Side-chain preferences of a nanobody modelled against a clan AA aspartic protease

The target was a clan AA aspartic protease from Planctomycetota, possibly a single domain of a larger protein, and the binder was a 113-residue nanobody (VHH).

Target sequence: MNGVVDNGGRSLLEVLLRKTPTSDSVLVNVWVDTGFTGDLVLPKSLIDEFELQRSGSVDGVLADGSEIELSTYTCAIEWFGSVRKLEVIANDGEYPLLGVGMLLGLELRIDYRNQKLSLMPMAYEGI

Starting nanobody sequence: DVQLQASGGGSVQAGGSLRLSCVASQNILNFYSAGWYRQVPGSQRERVALISRSWILLAGSVEGRFTISRDNAKNSIYLQMNNLKPEDSAVYYCRASGPGTYWGQGTQVTVSS

The predicted pose of the binder on its target:
């Protein structure tokens, strides 16, 4: 899976989201964020337009140490030949965030000189 | 006040192509999303395609056949419709969504078998 680094230094990857495995699709340009340990954060505007089902809430911690309650929503992602269900949270930013939860078991390579990014699974026979 | 001018509808045989255009009276970057809905008489409008700065939403029924794009310099949204089927026949409406929701006038698409 291949992506790009934009002129602002953001590591961007195109992914395909679905409401359910057989529903409408959303092509999403996600910002890869190795500082985020979760799976996926989506813009609230997308959650509303795609009509994702609310699944519950989680507690978040703001920069000042205060706690907030964040709603969670259910979607699916096409990921290396499989469809994977996710619980996602909303943000007010323009870009979705892809976190370490989606990167586990993969090699992430970011080439800032050539403005390219790649995600590679382990080799089939790798030990 | 936001005005949306849709064009490019017409009659075509099954398997053919059409390109719809929508021109906004203000900067399309002022909206959260913009795109196309369609309506058959006696039914509700259904979402066909939406575009935002970071995402593109397609209805499952048009995936692989329709492409949405935008030209920010021209304040325009486009829908390229390929491999058209009779069930794609409808009035197509441009929509922009932001603090409010705005609709253009419809353009008729008719696909004959």
């Amino acid at each position: 899976m291949n992506g790009v680094v934009d002129n602002g230094g953001r590591s961007l990857l195109e992914v395909l989201l679905r409401k359910t495995p057989t529903s409408d699709s959303v092509l999403v340009n996600v910002w890869v964020d190795t500082g985020f340990t979760g799976d996926l954060v989506l813009p609230k505007s997308l959650i509303d337009e795609f009509e994702l089902q609310r699944s519950g809430s989680v507690d978040g911690v703001l920069a000042d140490g205060s706690e907030i309650e964040l709603s969670t929503y259910t979607c699916a992602i096409e990921w290396f030949g499989s469809v994977r269900k996710l619980e996602v949270i909303a943000n007010d930013g323009e870009y979705p965030l892809l976190g370490v939860g989606m990167l586990l078991g993969l090699e992430l390579r970011i080439d800032y000189r050539n403005q390219k990014l790649s995600l590679m699974p382990m080799a089939y026979e790798g030990i | 006040d936001v005005q949306l001018q849709a064009s490019g509808g017409g009659s075509v045989q099954a398997g053919g192509s059409l390109r719809l255009s929508c021109v906004a009276s203000q900067n399309i970057l002022n909206f959260y999303s913009a795109g196309w809905y369609r309506q058959v008489p006696g039914s509700q409008r259904e979402r066909v395609a939406l575009i935002s700065r970071s995402w593109i939403l397609l209805a499952g029924s048009v995936e692989g056949r329709f492409t949405i794009s935008r030209d920010n310099a021209k304040n325009s949204i486009y829908l390229q419709m390929n491999n058209l089927k009779p069930e794609d026949s409808a009035v197509y409406y441009c929509r922009a969504s932001g603090p409010g929701t705005y609709w253009g006038q419809g353009t008729q698409v008719t696909v004959s078998s």

Residues are numbered sequentially along each chain, not by an antibody convention. The site comprised a target strand around Val26 to Asn29, a helix bearing Leu46, Glu49 and Phe50, and a loop from Glu94 to Pro96. The starting nanobody met it largely through CDR2, with further contacts from the framework and CDR3. All structures were predicted, and every binding outcome was computed from their interfaces rather than measured. Each step mutated the best design so far, called the working design, and was judged against it.

1. For serine 54 to isoleucine, in CDR2, the computed result was weaker binding. Ser54 had hydrogen-bonded to the backbones of target Asn29 and Glu94 and rested against Tyr95. The variant could not be placed reliably, perhaps because a bulky, β-branched residue fitted poorly beside the target loop. Ser54 was kept.

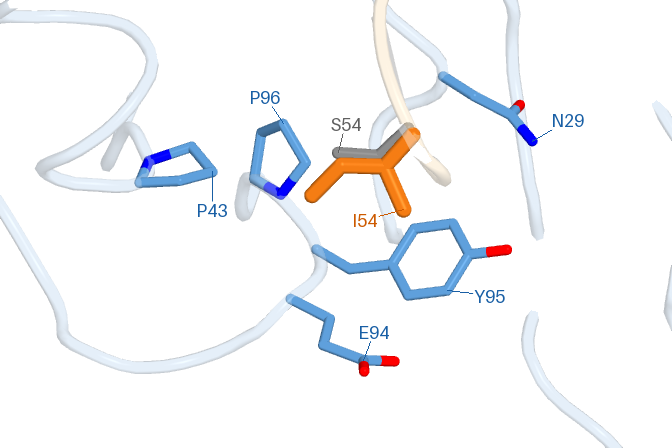
Serine 54 to isoleucine, overlaid on the earlier pose near target Asn29, Glu94 and Tyr95, with the old side chain gray, the new one orange and target residues blue. Dashes in these pictures mark polar contacts in a single prediction; the text follows the consensus of the predictions, so the two can differ.

2. The double mutant of serine 54 to glycine and serine 97 to arginine showed enhanced predicted binding. Gly54 only grazed the target loop. In CDR3, where serine had scarcely reached target Glu49, Arg97 formed a salt bridge with it, lay against Asp48 and hydrogen-bonded to that residue's backbone. The pose shifted, bringing binder Trp55 onto target Pro43 and Ser45 and away from Val28, while binder Arg47 lost its salt bridge to target Asp24. Arginine plausibly suited the acidic helix, but neither mutation could be credited alone. Both were carried forward.

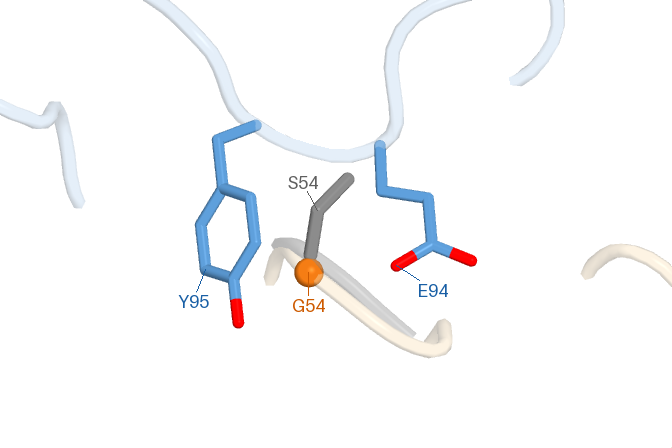
Serine 54 to glycine beside target Glu94 and Tyr95, with the earlier binder overlaid on the variant's pose.

3. Leucine 58 to isoleucine, in CDR2, was a probable improvement in the model. Both residues made a backbone hydrogen bond with target Leu27, although isoleucine lost leucine's packing against it. The contacts did not explain the gain; isoleucine's preference for an extended backbone may have helped it pair with the target strand. Ile58 joined the working design.

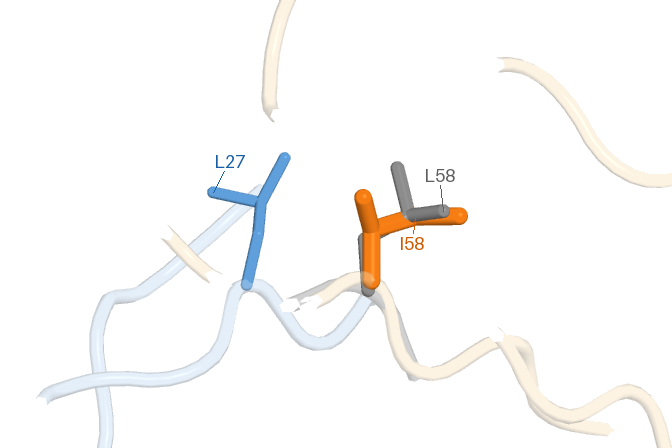
Leucine 58 to isoleucine beside target Leu27.

4. Tryptophan 55 to methionine, in CDR2, counted as a heavy loss for predicted binding. The tryptophan had nestled among target Pro43, Ser45, Leu46, Glu49 and Pro96 and hydrogen-bonded to Ser45, whereas the variant had no dependable placement. Methionine, though hydrophobic, presumably could not replace a broad, rigid ring with a hydrogen-bond donor. Trp55 stayed.

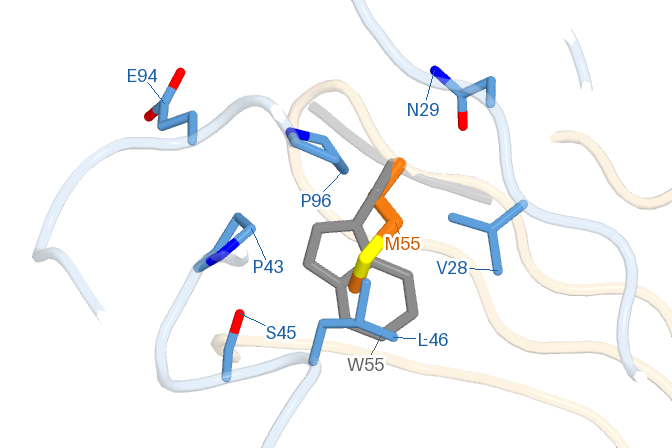
Tryptophan 55 to methionine, overlaid on the earlier pose among target Pro43, Ser45, Leu46 and Pro96.

5. Compared with the working design, serine 33 to alanine, in CDR1, produced about equivalent predicted binding. Alanine still touched target Glu49 but could not form serine's hydrogen bond to it. That bond seemed dispensable, possibly because binder arginines also engaged the glutamate. The mutation was not adopted.

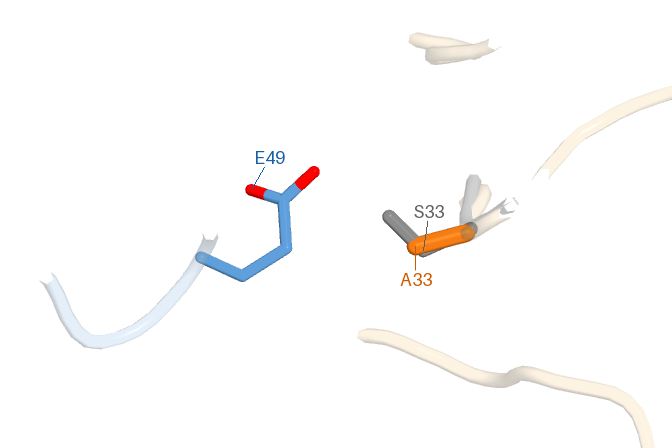
Serine 33 to alanine beside target Glu49.

6. With serine 33 to threonine and glycine 54 to lysine, the modelled association seemed to hold. Threonine preserved serine's hydrogen bond and packing with target Glu49, and lysine lay along target Glu94 and Tyr95, which glycine had only brushed. A long, flexible side chain was apparently tolerated at position 54, at least in this pairing. Neither mutation was retained.

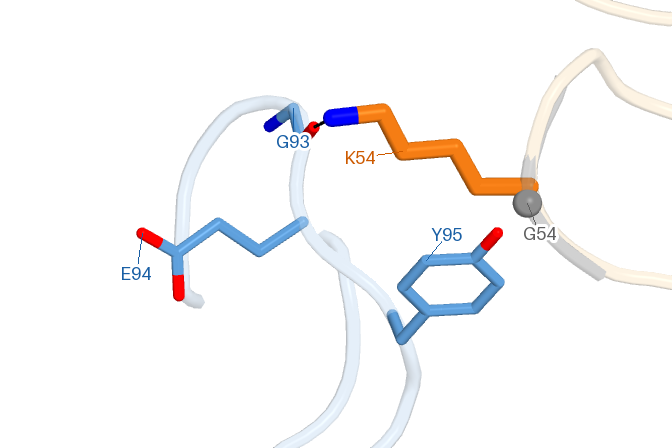
Glycine 54 to lysine beside target Gly93, Glu94 and Tyr95.

7. Isoleucine 58 to phenylalanine was computed to bind more weakly. The backbone hydrogen bond to target Leu27 persisted, the ring added packing against that residue, and binder Ile56 gained a backbone hydrogen bond with target Asn29. These added contacts left the decline unexplained, and Ile58 remained.

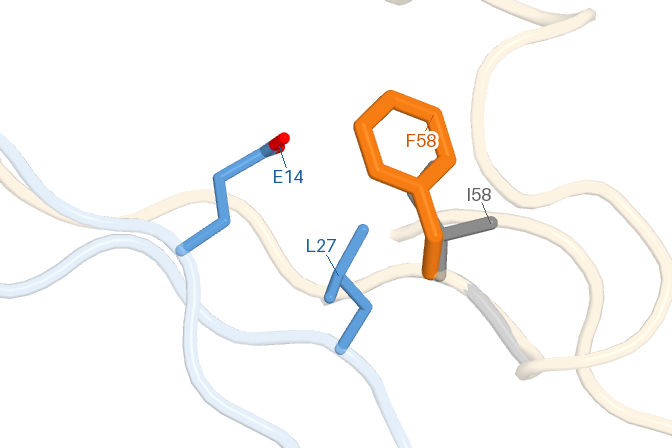
Isoleucine 58 to phenylalanine near target Glu14 and Leu27.

8. Mutating alanine 59 to aspartate, in CDR2, enhanced predicted binding. Like alanine, aspartate made only glancing contact with target Ser25 and Val26. Elsewhere, binder Ile58 gained packing against target Leu27, and binder Ser33 lost its packing against target Glu49. With no new bond from the aspartate to the target, the benefit may have been indirect. Asp59 entered the working design.

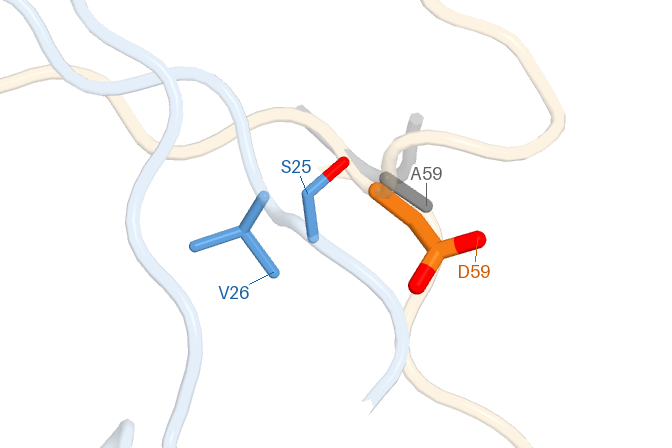
Alanine 59 to aspartate beside target Ser25 and Val26.

9. Leucine 50 to lysine together with tryptophan 55 to tyrosine, both in CDR2, was a probable impairment in the model, and a large one. Leu50 had rested on target Glu49 and Trp55 had sat between the target's helix and loop, but the variant yielded no trustworthy pose. Losing tryptophan might have sufficed, as in step 4, although the two effects were not separated. Both mutations were discarded.

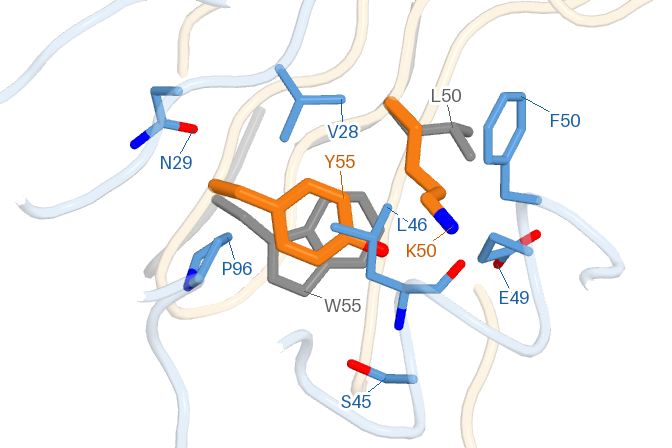
Tryptophan 55 to tyrosine and leucine 50 to lysine, overlaid on the earlier pose near target Ser45, Leu46, Glu49 and Pro96.

10. Glycine 54 to phenylalanine counted as a loss for predicted binding. The new residue lay against target Glu94 and Tyr95, and its backbone hydrogen-bonded to Asn29. However, binder Arg53 lost both its salt bridge and its packing with Glu94, suggesting that the rigid ring gained contact at its neighbour's expense. Gly54 was kept.

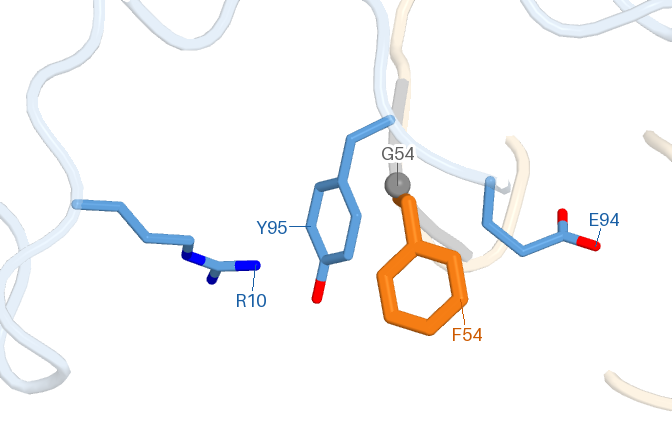
Glycine 54 to phenylalanine near target Arg10, Glu94 and Tyr95.

11. Relative to the working design, isoleucine 58 to tyrosine gave looser predicted binding. Tyrosine retained the backbone hydrogen bond and packing with target Leu27, and binder Ser33 regained packing against target Glu49. The contacts again offered no cause, but with step 7 the result suggested that aromatic rings suited this position less well than isoleucine, which was retained.

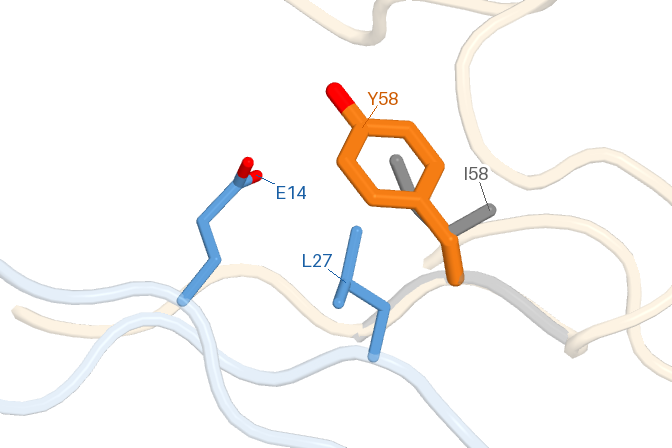
Isoleucine 58 to tyrosine near target Glu14 and Leu27.

12. With arginine 53 to glutamate, in CDR2, the modelled association seemed to deteriorate. The side chain still lay against target Glu94, but the salt bridge gave way to a close approach of like charges. Lost attraction and added repulsion probably accounted for the decline, and Arg53 stayed.

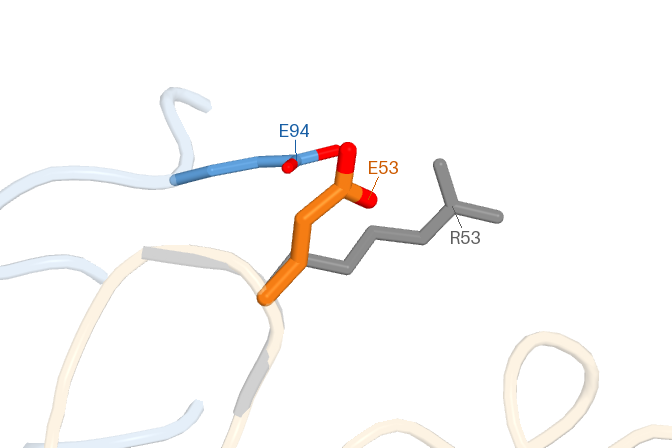
Arginine 53 to glutamate beside target Glu94.

13. For glycine 54 to isoleucine, the computed result was much weaker binding. Where glycine had skimmed the target loop, isoleucine pressed on target Pro43. Binder Trp55 lost its own contact with that proline, and binder Arg53 no longer packed against target Glu94. Consistent with step 1, the branched side chain appeared to crowd its neighbours. It was not adopted.

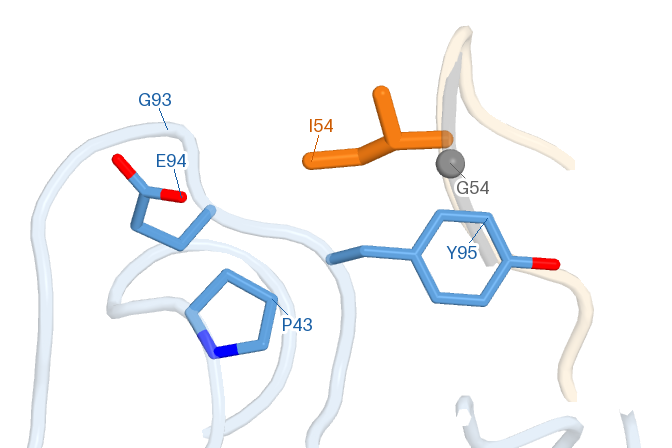
Glycine 54 to isoleucine among target Pro43, Gly93, Glu94 and Tyr95.

14. The leucine 57 to valine mutant, in CDR2, showed greatly diminished predicted binding. Leucine had filled a hydrophobic patch formed by target Val26, Val28, Leu46 and Phe50, and the shorter valine reached only Val26 and Phe50. Gains by binder Arg47 at target Phe50 and binder Arg97 at target Asp48 did not offset what was probably a poorer fit. Leu57 was kept.

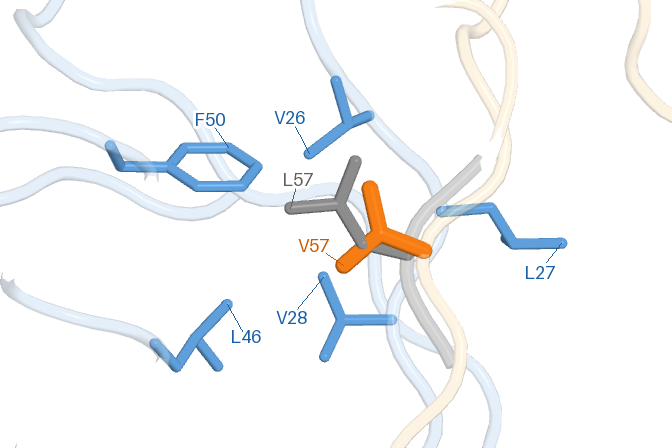
Leucine 57 to valine among target Val26, Val28, Leu46 and Phe50.

15. Leucine 57 to tyrosine combined with isoleucine 58 to serine was, by prediction, a severe impairment. The nanobody took a different pose, leaving its contacts with the hydrophobic patch and target Leu27. Tyr57 instead lay against target Val58 and Thr72 and hydrogen-bonded to the backbone of target Ser55, while binder Ser58 paired with the backbone of target Ser57. Tyrosine may have been too large for the patch, but either mutation could have contributed, and both were dropped.

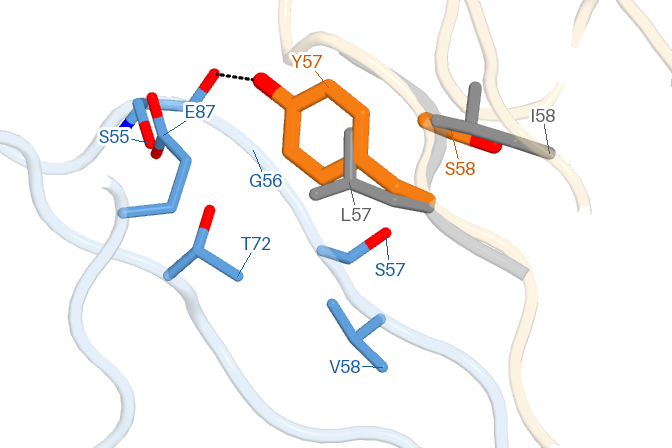
Leucine 57 to tyrosine and isoleucine 58 to serine near target Ser55, Ser57, Val58 and Thr72, with the earlier binder overlaid on the variant's pose.

16. Leucine 57 to isoleucine counted as a heavy loss for predicted binding. Isoleucine kept contact with target Val26, Val28 and Leu46 but missed Phe50. Since the two residues are isomers, the patch appeared to select for shape as well as hydrophobicity, with branching next to the backbone fitting poorly, as it had for valine. Leu57 remained.

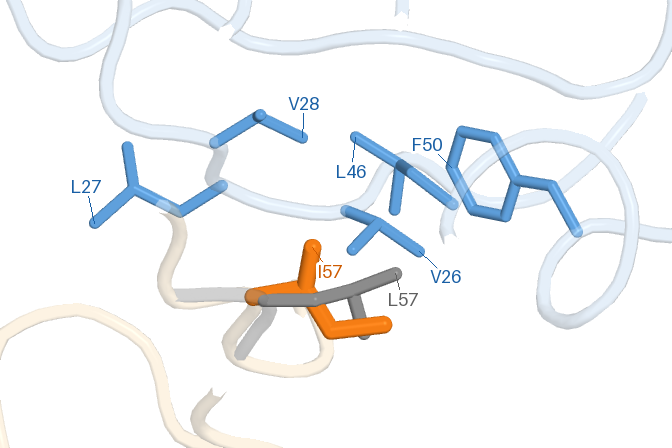
Leucine 57 to isoleucine among target Val26, Val28, Leu46 and Phe50.

17. Set against the working design, leucine 50 to isoleucine produced looser predicted binding. Leucine had rested against target Glu49, whereas isoleucine hardly reached it, probably because its bulk sat nearer the backbone. The mutation was not adopted.

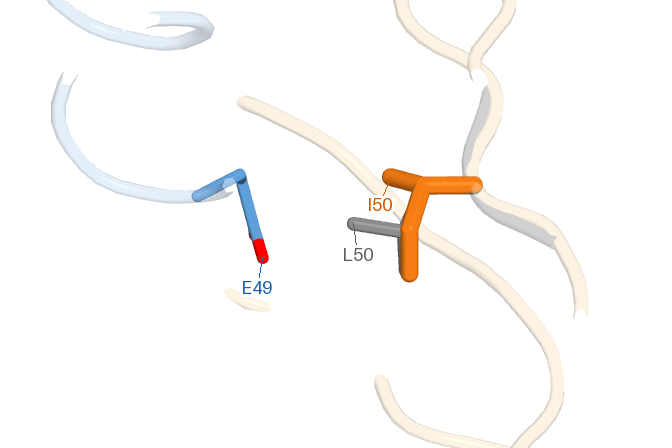
Leucine 50 to isoleucine beside target Glu49.

The best design overall was the one reached in step 8, carrying serine 54 to glycine, leucine 58 to isoleucine, alanine 59 to aspartate and serine 97 to arginine. Its interface was modelled with confidence, and it was predicted to bind far better than the starting nanobody.

Final nanobody sequence: DVQLQASGGGSVQAGGSLRLSCVASQNILNFYSAGWYRQVPGSQRERVALISRGWILIDGSVEGRFTISRDNAKNSIYLQMNNLKPEDSAVYYCRARGPGTYWGQGTQVTVSS

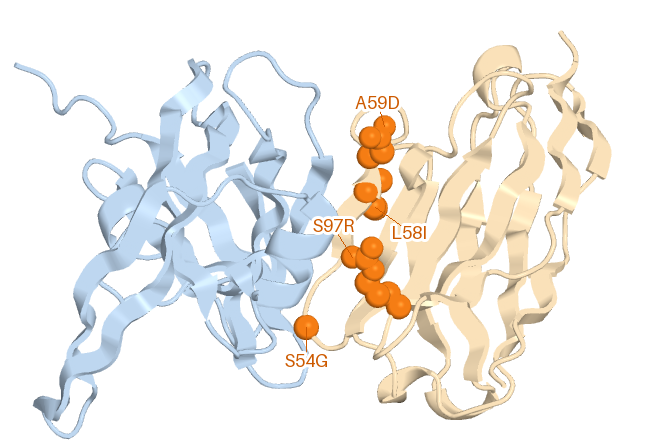
The final complex, with the target pale blue, the binder pale orange and side chains differing from the start shown as orange spheres.

Taken together, the predictions favored an interface carried by two CDR2 residues: tryptophan at binder position 55, among target Pro43, Ser45, Leu46, Glu49 and Pro96, and leucine at 57, against target Val26, Val28, Leu46 and Phe50. Beside them, they favored isoleucine at 58, pairing with the backbone of target Leu27, aspartate at 59, and leucine at 50 against target Glu49. Positive charge suited the target's acidic residues, with binder Arg53 facing Glu94 and binder Arg95 and Arg97 facing Glu49, although those last two were never tested alone. Position 54 was best left as glycine, with lysine apparently tolerated, and position 33 accepted the small residues tried. The predictions argued against replacing Trp55, and against β-branched residues at 50, 54 or 57, aromatic rings at 54 or 58, and negative charge at 53.